An antibody Fv against a four-helix bundle protein: questions and answers on the interface

What is the target? It is a four-helix bundle protein from a Gemmatimonadaceae bacterium, and the sequence used here may be one domain of it.

Target sequence: MEIWQRAHAMAMDVHRASGRMRGATHVSLRNQLVRAAMSVPTNIVEGRAQRTEPDFRRFLGYAVASLDEVEYHLIVARDIKAMKDPDFRSLLAQVTLIRKQTHALIKKLKPAATSQKSR

Where does the binder sit? The site is mostly helical. Asn43, Val45 and Glu46 lie on one stretch, Arg57, Arg58, Phe59 and Tyr62 on another, then Ala65, Asp68 and Glu69, and finally His103, Ile106 and Lys107. Gln50, Lys110 and Pro111 add loop surface. It is a mixed face: greasy patches between acids (Glu46, Asp68, Glu69) and bases (Arg57, Arg58, Lys107, Lys110).

What is the binder? It is an antibody Fv, a heavy variable domain (H:) paired with a light one (L:). Residues are counted one by one along each chain, not by an antibody numbering scheme.

Starting design: VH: EVQLLESGPELVRLGASVKVSCKASGYTFSYFSIYWVKQSHGKSLEWIGYIDFYYGDASYNQKFKGKATLTVDKSSSTAFMHLNSLTSEDSAVYYCARMRDGTGGTNSKAYWGQGTSVTVSS VL: DIVMTQAAPSVPVTPGESVSISCRSSKSVESIFGNNLLYWFLQRPGQSPQLLIYRASNRASGVPDRFSGSGSGTAFTLRISKVEAEDVGVYYCMQGLQTPLTFGGGTKLDVK

Predicted structure:
Amino acid sequence: MEIWQRAHAMAMDVHRASGRMRGATHVSLRNQLVRAAMSVPTNIVEGRAQRTEPDFRRFLGYAVASLDEVEYHLIVARDIKAMKDPDFRSLLAQVTLIRKQTHALIKKLKPAATSQKSR
Amino acid sequence: EVQLLESGPELVRLGASVKVSCKASGYTFSYFSIYWVKQSHGKSLEWIGYIDFYYGDASYNQKFKGKATLTVDKSSSTAFMHLNSLTSEDSAVYYCARMRDGTGGTNSKAYWGQGTSVTVSS
Amino acid sequence: DIVMTQAAPSVPVTPGESVSISCRSSKSVESIFGNNLLYWFLQRPGQSPQLLIYRASNRASGVPDRFSGSGSGTAFTLRISKVEAEDVGVYYCMQGLQTPLTFGGGTKLDVK
Repeated sequence: MEIWQRAHAMAMDVHRASGRMRGATHVSLRNQLVRAAMSVPTNIVEGRAQRTEPDFRRFLGYAVASLDEVEYHLIVARDIKAMKDPDFRSLLAQVTLIRKQTHALIKKLKPAATSQKSR
Repeated sequence: EVQLLESGPELVRLGASVKVSCKASGYTFSYFSIYWVKQSHGKSLEWIGYIDFYYGDASYNQKFKGKATLTVDKSSSTAFMHLNSLTSEDSAVYYCARMRDGTGGTNSKAYWGQGTSVTVSS
Repeated sequence: DIVMTQAAPSVPVTPGESVSISCRSSKSVESIFGNNLLYWFLQRPGQSPQLLIYRASNRASGVPDRFSGSGSGTAFTLRISKVEAEDVGVYYCMQGLQTPLTFGGGTKLDVK
């Protein structure tokens, strides 16, 4: 599954980048970033294991929520100078791609008969 | 912090329809879902279904297919539940809720609306 | 559907005492990574449910440490030590592993 492979690689890259986030003042941010990043591939795998497409989609939604958390923590890390700009840009690009692909999968799984367009 | 504000109490006639609203305010991620829960007097909570705000797609408990229709209006950050062909068994308090949880994360939170009482009279 | 059972519809308690509330599921609610997707809610009189415990044993933000959850697989317990008057209400377990999401029947904490 390609989105899982990318999410796993992103989580590994986050773990690696977090090792460069030095200083006691960054421990909480670092821990939250790593946990959110690992949650992305974890929820994709859990969703894939579900018996039904609605449950698969539900866990993919959790994965998207975790991607939003990763992005937020990356922005904070850059802004407080805990993360260097090349790491930030590389990780943000990965998050953006995984989010796009995950949304494409969610869209494929939704029942067409239950869709309601928002205004 | 997320807040969910539901519409006020409804007194409706047997066989009519009702539409309950649930307005979300506060910090939100780009993708989230609103869950709808029924609580009849003296009974437990029953999950009706959920709807995602991004696509407006709903997923239903089979028990409520045909009874409930879930929609969203992204511009007003409001979710709606429409109940048709009302009977006395539809008299209940209806909650909207946002539940953000998954496996492997620490970001579990649950936010509930204040509830909307629907009373079906003959 | 996963059926959630709370065998006791009410539990009498005196303020200051400890109480345990049980919940069982008809099948395991454990995810493939070992997380038990089991949640405890408190509904105080006239109020909406509020989350107390997520994933079987984790207290939600702002929940006092006198509340604790335990159990795995199909059997779960909510423990309330040193019950206070504000703890009155109905306690529900819920499973989040599979749709339809399902709740237990509730256990009323009957504070004399």

How is a variant judged? Structures and outcomes alike are computed, not measured: a structure prediction model proposes each complex, and its rating of the interface decides the call on binding. Each variant is compared with the incumbent, the best design so far.

1. Would the substitutions H:S30D (CDR-H1), H:Y50V (CDR-H2) and H:G102A (CDR-H3) together strengthen how the binder grips the target?
Result: No, the predicted grip weakens greatly, and the incumbent stays. In the incumbent, H:Ser30 hydrogen-bonds to target Asp68, H:Tyr50 bonds to the backbone of Pro54 and rests against Arg58, and H:Gly102 only grazes Asn43 and Tyr62. The model finds no reliable placement for the variant, so its new contacts cannot be described. One plausible factor is charge, since H:Asp30 would bring an acid towards the acidic Asp68, but the three substitutions cannot be separated.

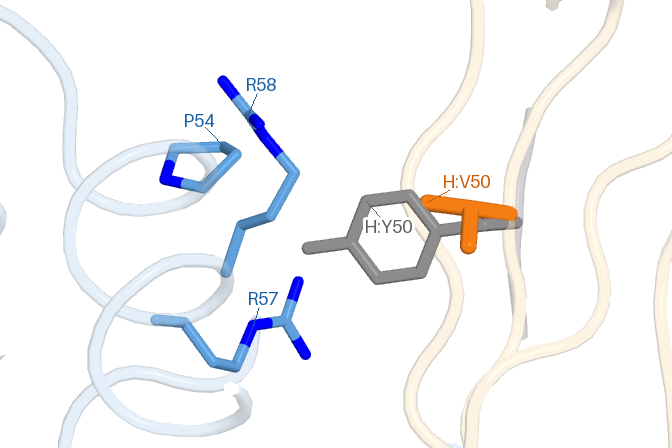
H:Y50V, with the variant laid onto the earlier design's pose, near target Pro54, Arg57 and Arg58; old side chain gray, new one orange, target residues blue. These views use one predicted model apiece and draw its polar contacts as dashes; the text follows the consensus of the predictions, so the two can differ.

2. With the variant carrying H:D52K (CDR-H2) and L:T99S (CDR-L3), does the binder become less sticky toward the target?
Result: Yes, far less sticky by prediction, so the incumbent is kept. H:Asp52 has only a light touch on target Arg57, while L:Thr99 hydrogen-bonds to Asp55 through both backbone and side chain and also contacts Arg58. Again no trustworthy pose emerges. L:Ser99 keeps a hydroxyl, whereas H:Lys52 would put a positive charge near the positive Arg57, so repulsion there is a reasonable suspicion, though not an isolated one.

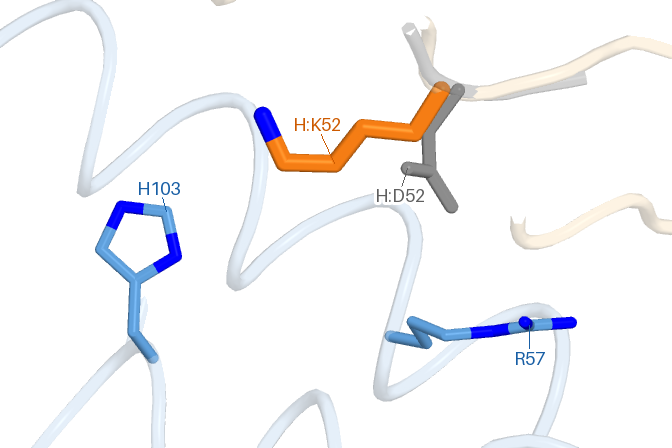
H:D52K, with the variant laid onto the earlier design's pose, near target Arg57 and His103.

3. Does the variant with H:Y50M (CDR-H2), L:L37R (CDR-L1) and L:L101F (CDR-L3) bind the target less well than the incumbent?
Result: No, it is predicted to bind better, and it becomes the new incumbent. H:Met50 gives up the bond to the Pro54 backbone and the contact with Arg58, keeping only a slight touch on Pro54. On the light chain, L:Arg37 still lies against Phe59 and adds a salt bridge with target Glu46, despite sitting near the like-charged Arg58. L:Phe101 now covers Arg58, which L:Leu101 merely brushed. H:Thr103 swaps packing on Glu46 for a hydrogen bond to it. The new charge pair probably helps, but the credit belongs to the set.

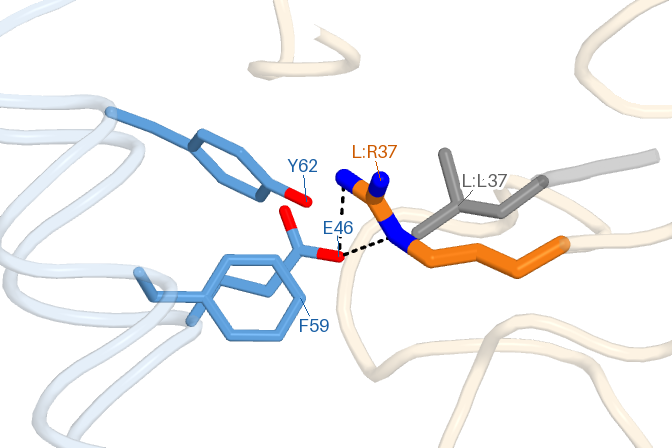
L:L37R near target Glu46, Phe59 and Tyr62.

4. Would the substitution H:S30I, in CDR-H1, strengthen how the binder grips the target?
Result: No, it weakens the predicted grip, and the incumbent stands. H:Ser30 hydrogen-bonds to target Asp68; H:Ile30 hardly meets it. H:Tyr55 gains a contact with His103, which evidently does not make up the difference. The likely reason is polarity: an isoleucine side chain cannot hydrogen-bond to an acid.

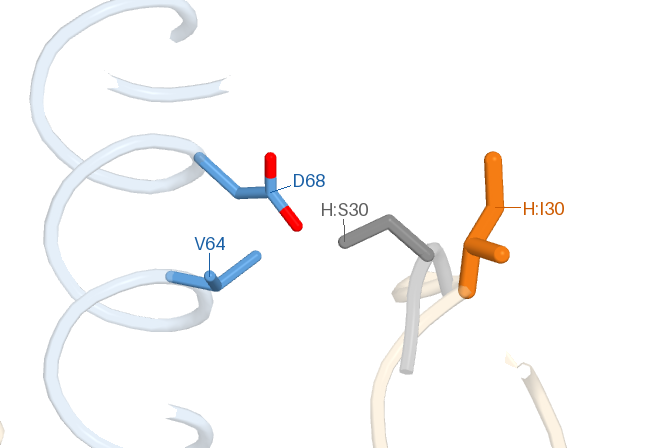
H:S30I near target Val64 and Asp68.

5. With H:T103Y (CDR-H3), L:R37I (CDR-L1) and L:F101K (CDR-L3) combined, does the binder become less sticky toward the target?
Result: Yes, much less sticky in the model's view, and the incumbent remains. H:Thr103 touches Thr42, bonds to Asn43 through its backbone and hydrogen-bonds to Glu46. L:Arg37 pairs with Glu46, and L:Phe101 covers Arg58. No dependable pose is found for the replacements. Charge may be the trouble on the light chain, where one substitution removes the partner of Glu46 and another sets a lysine near Arg58. H:T103Y cannot be judged from this mixture.

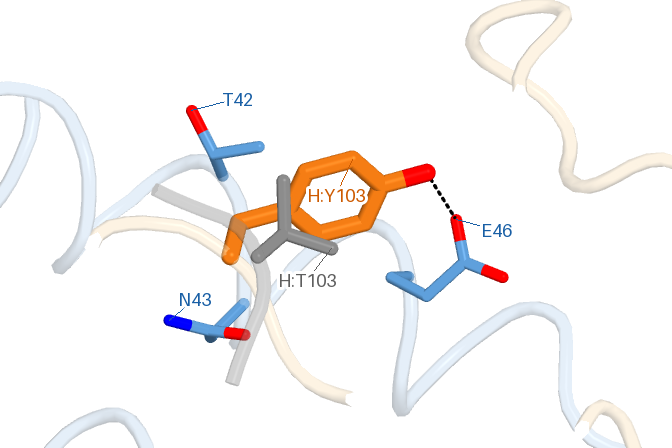
H:T103Y near target Thr42, Asn43 and Glu46.

6. Does the variant with H:Y54A (CDR-H2) and L:F33Y (CDR-L1) bind the target less well than the incumbent?
Result: Yes, less well by prediction, so the incumbent carries on. H:Tyr54 rests on target His103, and H:Ala54 has no steady contact at all. L:Phe33 touches Thr42, Val45 and Glu46; L:Tyr33 keeps the last two but loses Thr42. Alanine is probably too small to replace the tyrosine's contact, though the light-chain change may share the blame.

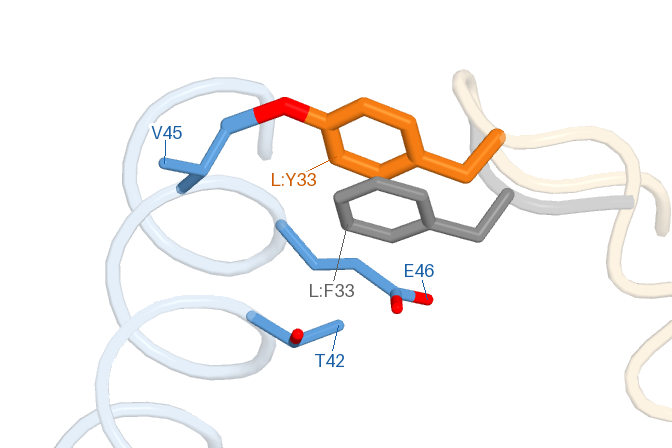
L:F33Y near target Thr42, Val45 and Glu46.

7. Would H:Y55R (CDR-H2) together with H:G102L (CDR-H3) strengthen how the binder grips the target?
Result: No, the predicted grip is far weaker, and the incumbent is unchanged. H:Tyr55 hydrogen-bonds to His103, at both its backbone and its side chain, and lies against Ile106 and Lys107. H:Gly102 just skims Asn43 and Tyr62. With both replaced, the model offers no pose worth reading. An arginine beside Lys107 and Lys110 likely meets repulsion, but the bulkier H:Leu102 could matter as much.

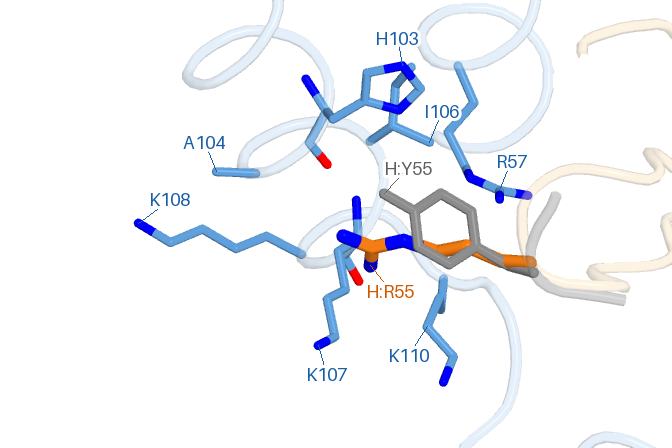
H:Y55R, with the variant laid onto the earlier design's pose, near target Arg57, His103, Ile106, Lys107 and Lys110.

8. With H:R100I and H:D101A (both CDR-H3) plus L:N35Q (CDR-L1), does the binder become less sticky toward the target?
Result: Yes, less sticky by prediction, and the incumbent holds. H:Arg100 forms a salt bridge with target Glu69 and touches Ala65; H:Ile100 keeps no steady contact. H:Ala101 grazes Tyr62 just as H:Asp101 does, and L:Gln35 loses a faint touch on Glu46. The lost charge pair is the clearest change and a probable cause, though the substitutions come together.

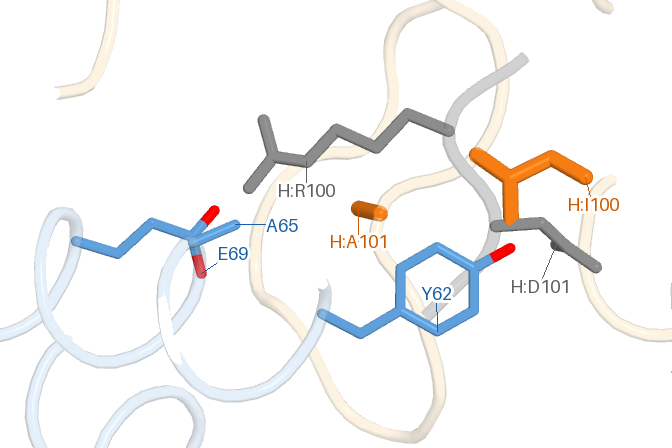
H:R100I and H:D101A near target Tyr62, Ala65 and Glu69.

9. Does the variant with H:T106Y (CDR-H3) and L:Q98H (CDR-L3) bind the target less well than the incumbent?
Result: No, it is predicted to bind better, and it takes over as incumbent. H:Thr106 contacts Arg35, while H:Tyr106 instead lies against Glu69 and hydrogen-bonds to His73. L:Gln98 only grazes Asp55 and Arg58, while L:His98 hydrogen-bonds to Gln50. H:Tyr55 trades its bond to the His103 backbone for packing on that residue. Tyrosine's greater size, with a hydroxyl retained, may explain part of the gain; the histidine may supply the rest.

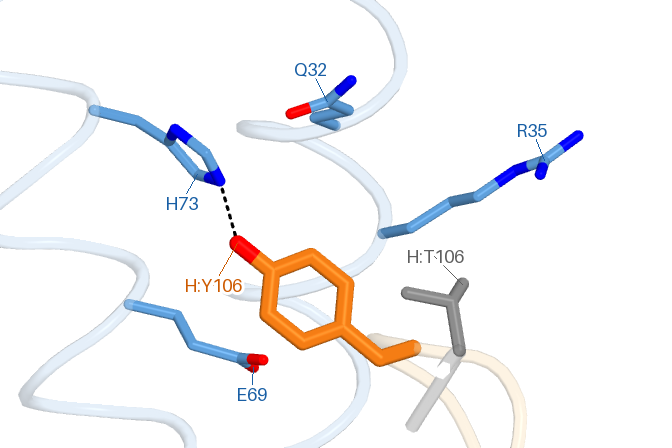
H:T106Y near target Gln32, Arg35, Glu69 and His73.

10. Would H:Y106D (CDR-H3) and L:H98Q (CDR-L3) strengthen how the binder grips the target?
Result: No, the predicted grip weakens, and the incumbent stays. H:Asp106 loses the bond to His73 and scarcely meets Glu69, and L:Gln98 gives up the bond to Gln50. Nearby, H:Phe29 loses its contact with Glu69 and H:Ser30 its bonds to Asp68, while H:Tyr55 regains the His103 backbone. An aspartate close to Glu69 is a likely source of repulsion, but the two substitutions are not separated.

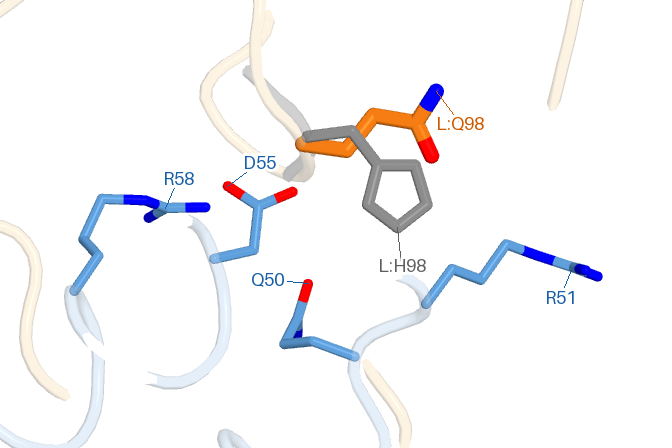
L:H98Q near target Gln50, Arg51, Asp55 and Arg58.

11. With H:G102L and H:T103H, neighbors in CDR-H3, does the binder become less sticky toward the target?
Result: Yes, far less sticky by prediction, so the incumbent is retained. The whole pose shifts. H:Leu102 bonds to Tyr62 through its backbone, and H:His103 packs on Tyr62 but abandons Thr42, Asn43 and Glu46. The light chain also suffers: L:Arg37 leaves Phe59, L:Gly96 loses its backbone bond to Arg58, and L:His98 loses Gln50. A few new contacts, such as H:Tyr106 on Arg35, do not rescue it. Added bulk in place of glycine may force the shift, though either substitution could be responsible.

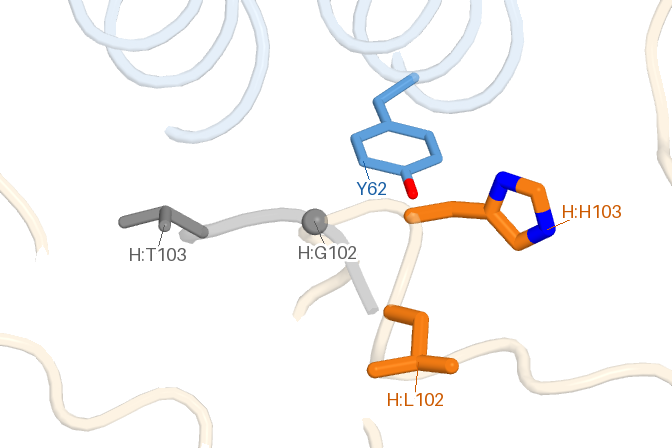
H:G102L and H:T103H, with the old binder laid onto the new pose, near target Tyr62.

12. Does the variant with H:D57F, in CDR-H2, bind the target less well than the incumbent?
Result: No, it is predicted to bind better, and it becomes the incumbent. H:Asp57 makes salt bridges with target Arg57 and Lys110. H:Phe57 gives those up but spreads over Arg57, Ile106, Lys107, Lys110 and Pro111. H:Tyr55 loses packing on His103 and H:Tyr106 loses Glu69, yet the balance is favorable. The larger aromatic surface probably outweighs the lost charge pairs, and here a single substitution accounts for the whole effect.

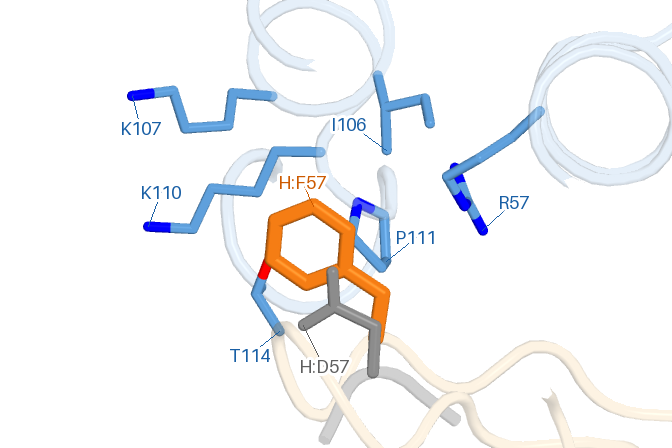
H:D57F near target Arg57, Ile106, Lys107, Lys110, Pro111 and Thr114.

13. Would H:Y35N (CDR-H1), H:Y106D (CDR-H3) and L:G96L (CDR-L3) strengthen how the binder grips the target?
Result: No, predicted binding stays roughly where it was, and the incumbent is kept. H:Asn35 loses a faint touch on Tyr62, H:Asp106 loses the incumbent's contact with Arg35, and L:Leu96 no longer makes the backbone bond to Arg58. H:Arg100 also drops its salt bridge with Glu69. In return, H:Asp101 bonds to Tyr62 through its backbone, and H:Arg100 and H:Tyr55 pack on Tyr62 and His103. The contacts alone do not explain why so many losses cost so little.

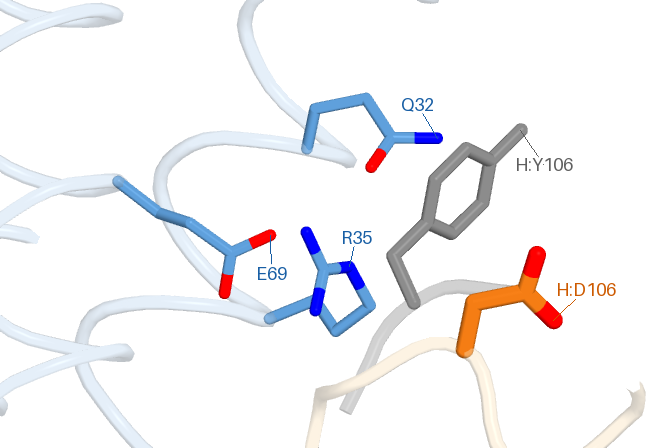
H:Y106D near target Gln32, Arg35 and Glu69.

14. With H:M99F and H:T103Y, both in CDR-H3, does the binder become less sticky toward the target?
Result: No, it is about equally sticky by prediction, and the incumbent remains. H:Met99 has no steady contact, and H:Phe99 only brushes Tyr62. H:Tyr103 keeps the bonds to Asn43 and Glu46 and packs on Thr42, Asn43, Glu46 and Phe59. Elsewhere, H:Phe29 loses Asp68, H:Phe57 loses Arg57, and L:Ser31 loses its hydrogen bond to Glu46. The larger side chain's gains seem to be offset by these losses.

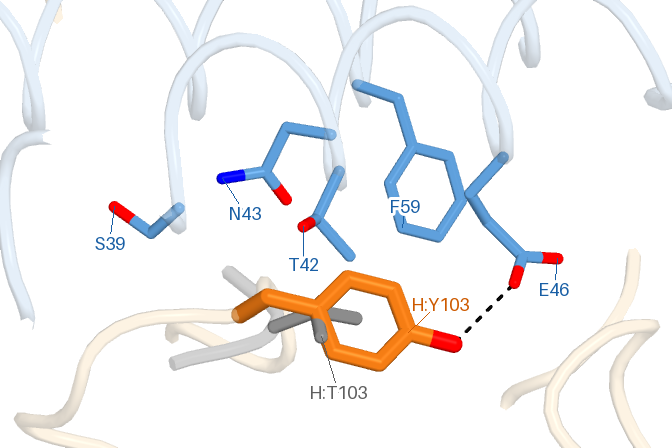
H:T103Y near target Ser39, Thr42, Asn43, Glu46 and Phe59.

15. Does the variant with H:Y55S, in CDR-H2, bind the target less well than the incumbent?
Result: Yes, far less well by prediction, so the incumbent stays. H:Tyr55 hydrogen-bonds to His103 and packs on Ile106 and Lys107; H:Ser55 merely grazes Ile106 and Ser118. H:Phe57 also leaves Ile106, and H:Phe29 loses Ala65 and Glu69. Serine keeps a hydroxyl but lacks the aromatic ring, so lost size is the likely reason. This single change shows how heavily the model leans on the tyrosine.

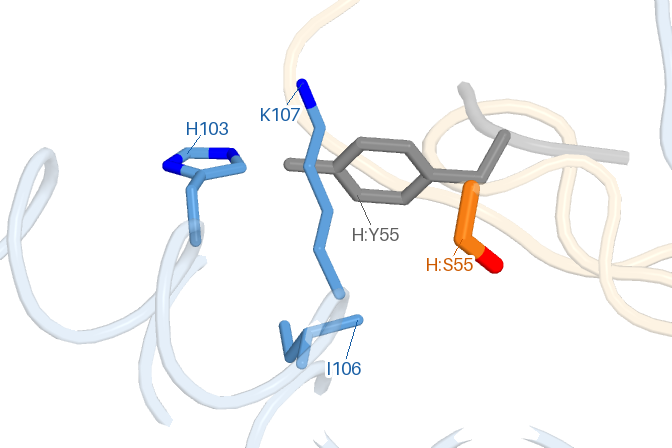
H:Y55S near target His103, Ile106 and Lys107.

16. Would H:T103Y alone, in CDR-H3, strengthen how the binder grips the target?
Result: No, predicted binding stays about level, and the incumbent is not replaced. H:Tyr103 keeps its bonds to Asn43 and Glu46, adds a backbone bond to Ser39 and packs more widely, reaching Phe59. But L:Ser31 loses its contacts with Glu46, and L:Arg37 loses its salt bridge there. The tyrosine probably gains surface at the expense of light-chain contacts with the same acid.

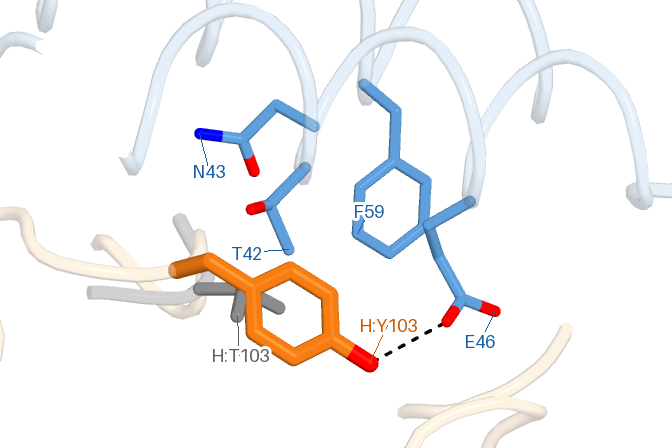
H:T103Y near target Thr42, Asn43, Glu46 and Phe59.

Which design is the overall best? It is the variant from question 12, which carries H:Y50M, H:D57F, H:T106Y, L:L37R, L:Q98H and L:L101F. It is predicted to bind far better than the starting design; whether it binds in reality is unknown.

Final design: VH: EVQLLESGPELVRLGASVKVSCKASGYTFSYFSIYWVKQSHGKSLEWIGMIDFYYGFASYNQKFKGKATLTVDKSSSTAFMHLNSLTSEDSAVYYCARMRDGTGGYNSKAYWGQGTSVTVSS VL: DIVMTQAAPSVPVTPGESVSISCRSSKSVESIFGNNRLYWFLQRPGQSPQLLIYRASNRASGVPDRFSGSGSGTAFTLRISKVEAEDVGVYYCMQGLHTPFTFGGGTKLDVK

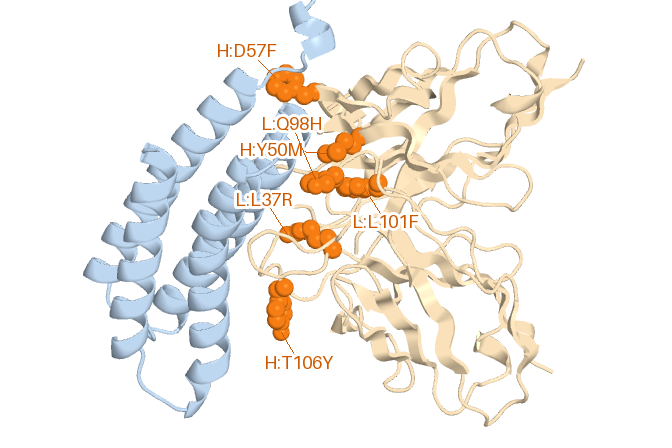
The whole final complex, target pale blue and binder pale orange, with the side chains that differ from the start as orange spheres.

What does this target want from a binder? The predictions favor broad aromatic side chains over the His103 to Pro111 stretch. H:55 is the firmest case: tyrosine serves well, serine alone is very costly, and arginine fails in company. At H:57, phenylalanine beats aspartate on its own, so covering the basic residues there can be worth more than pairing with their charge.

Beside the acids, the predictions favor polar or positive groups. H:Ser30 suits Asp68, and isoleucine alone is worse. L:Arg37 facing Glu46 belongs to an improved set, as does L:Phe101 over Arg58. H:Arg100 pairs with Glu69, but its importance is less certain, because one variant loses that bridge and still comes out level.

Some positions are open or unresolved. H:103 accepts threonine or tyrosine about equally. H:Tyr106 and L:His98 improve the prediction together, yet aspartate at H:106 is worse in one background and tolerated in another. H:Met50 appears in an improved set, so tyrosine is not essential there.

What is best avoided? The predictions advise against placing lysine or arginine near Arg57, Arg58 or Lys107, or an acid near Asp68, though those cases all come from combined substitutions. H:Gly102 is best left alone for now: every variant that changes it does far worse, but never as the only change.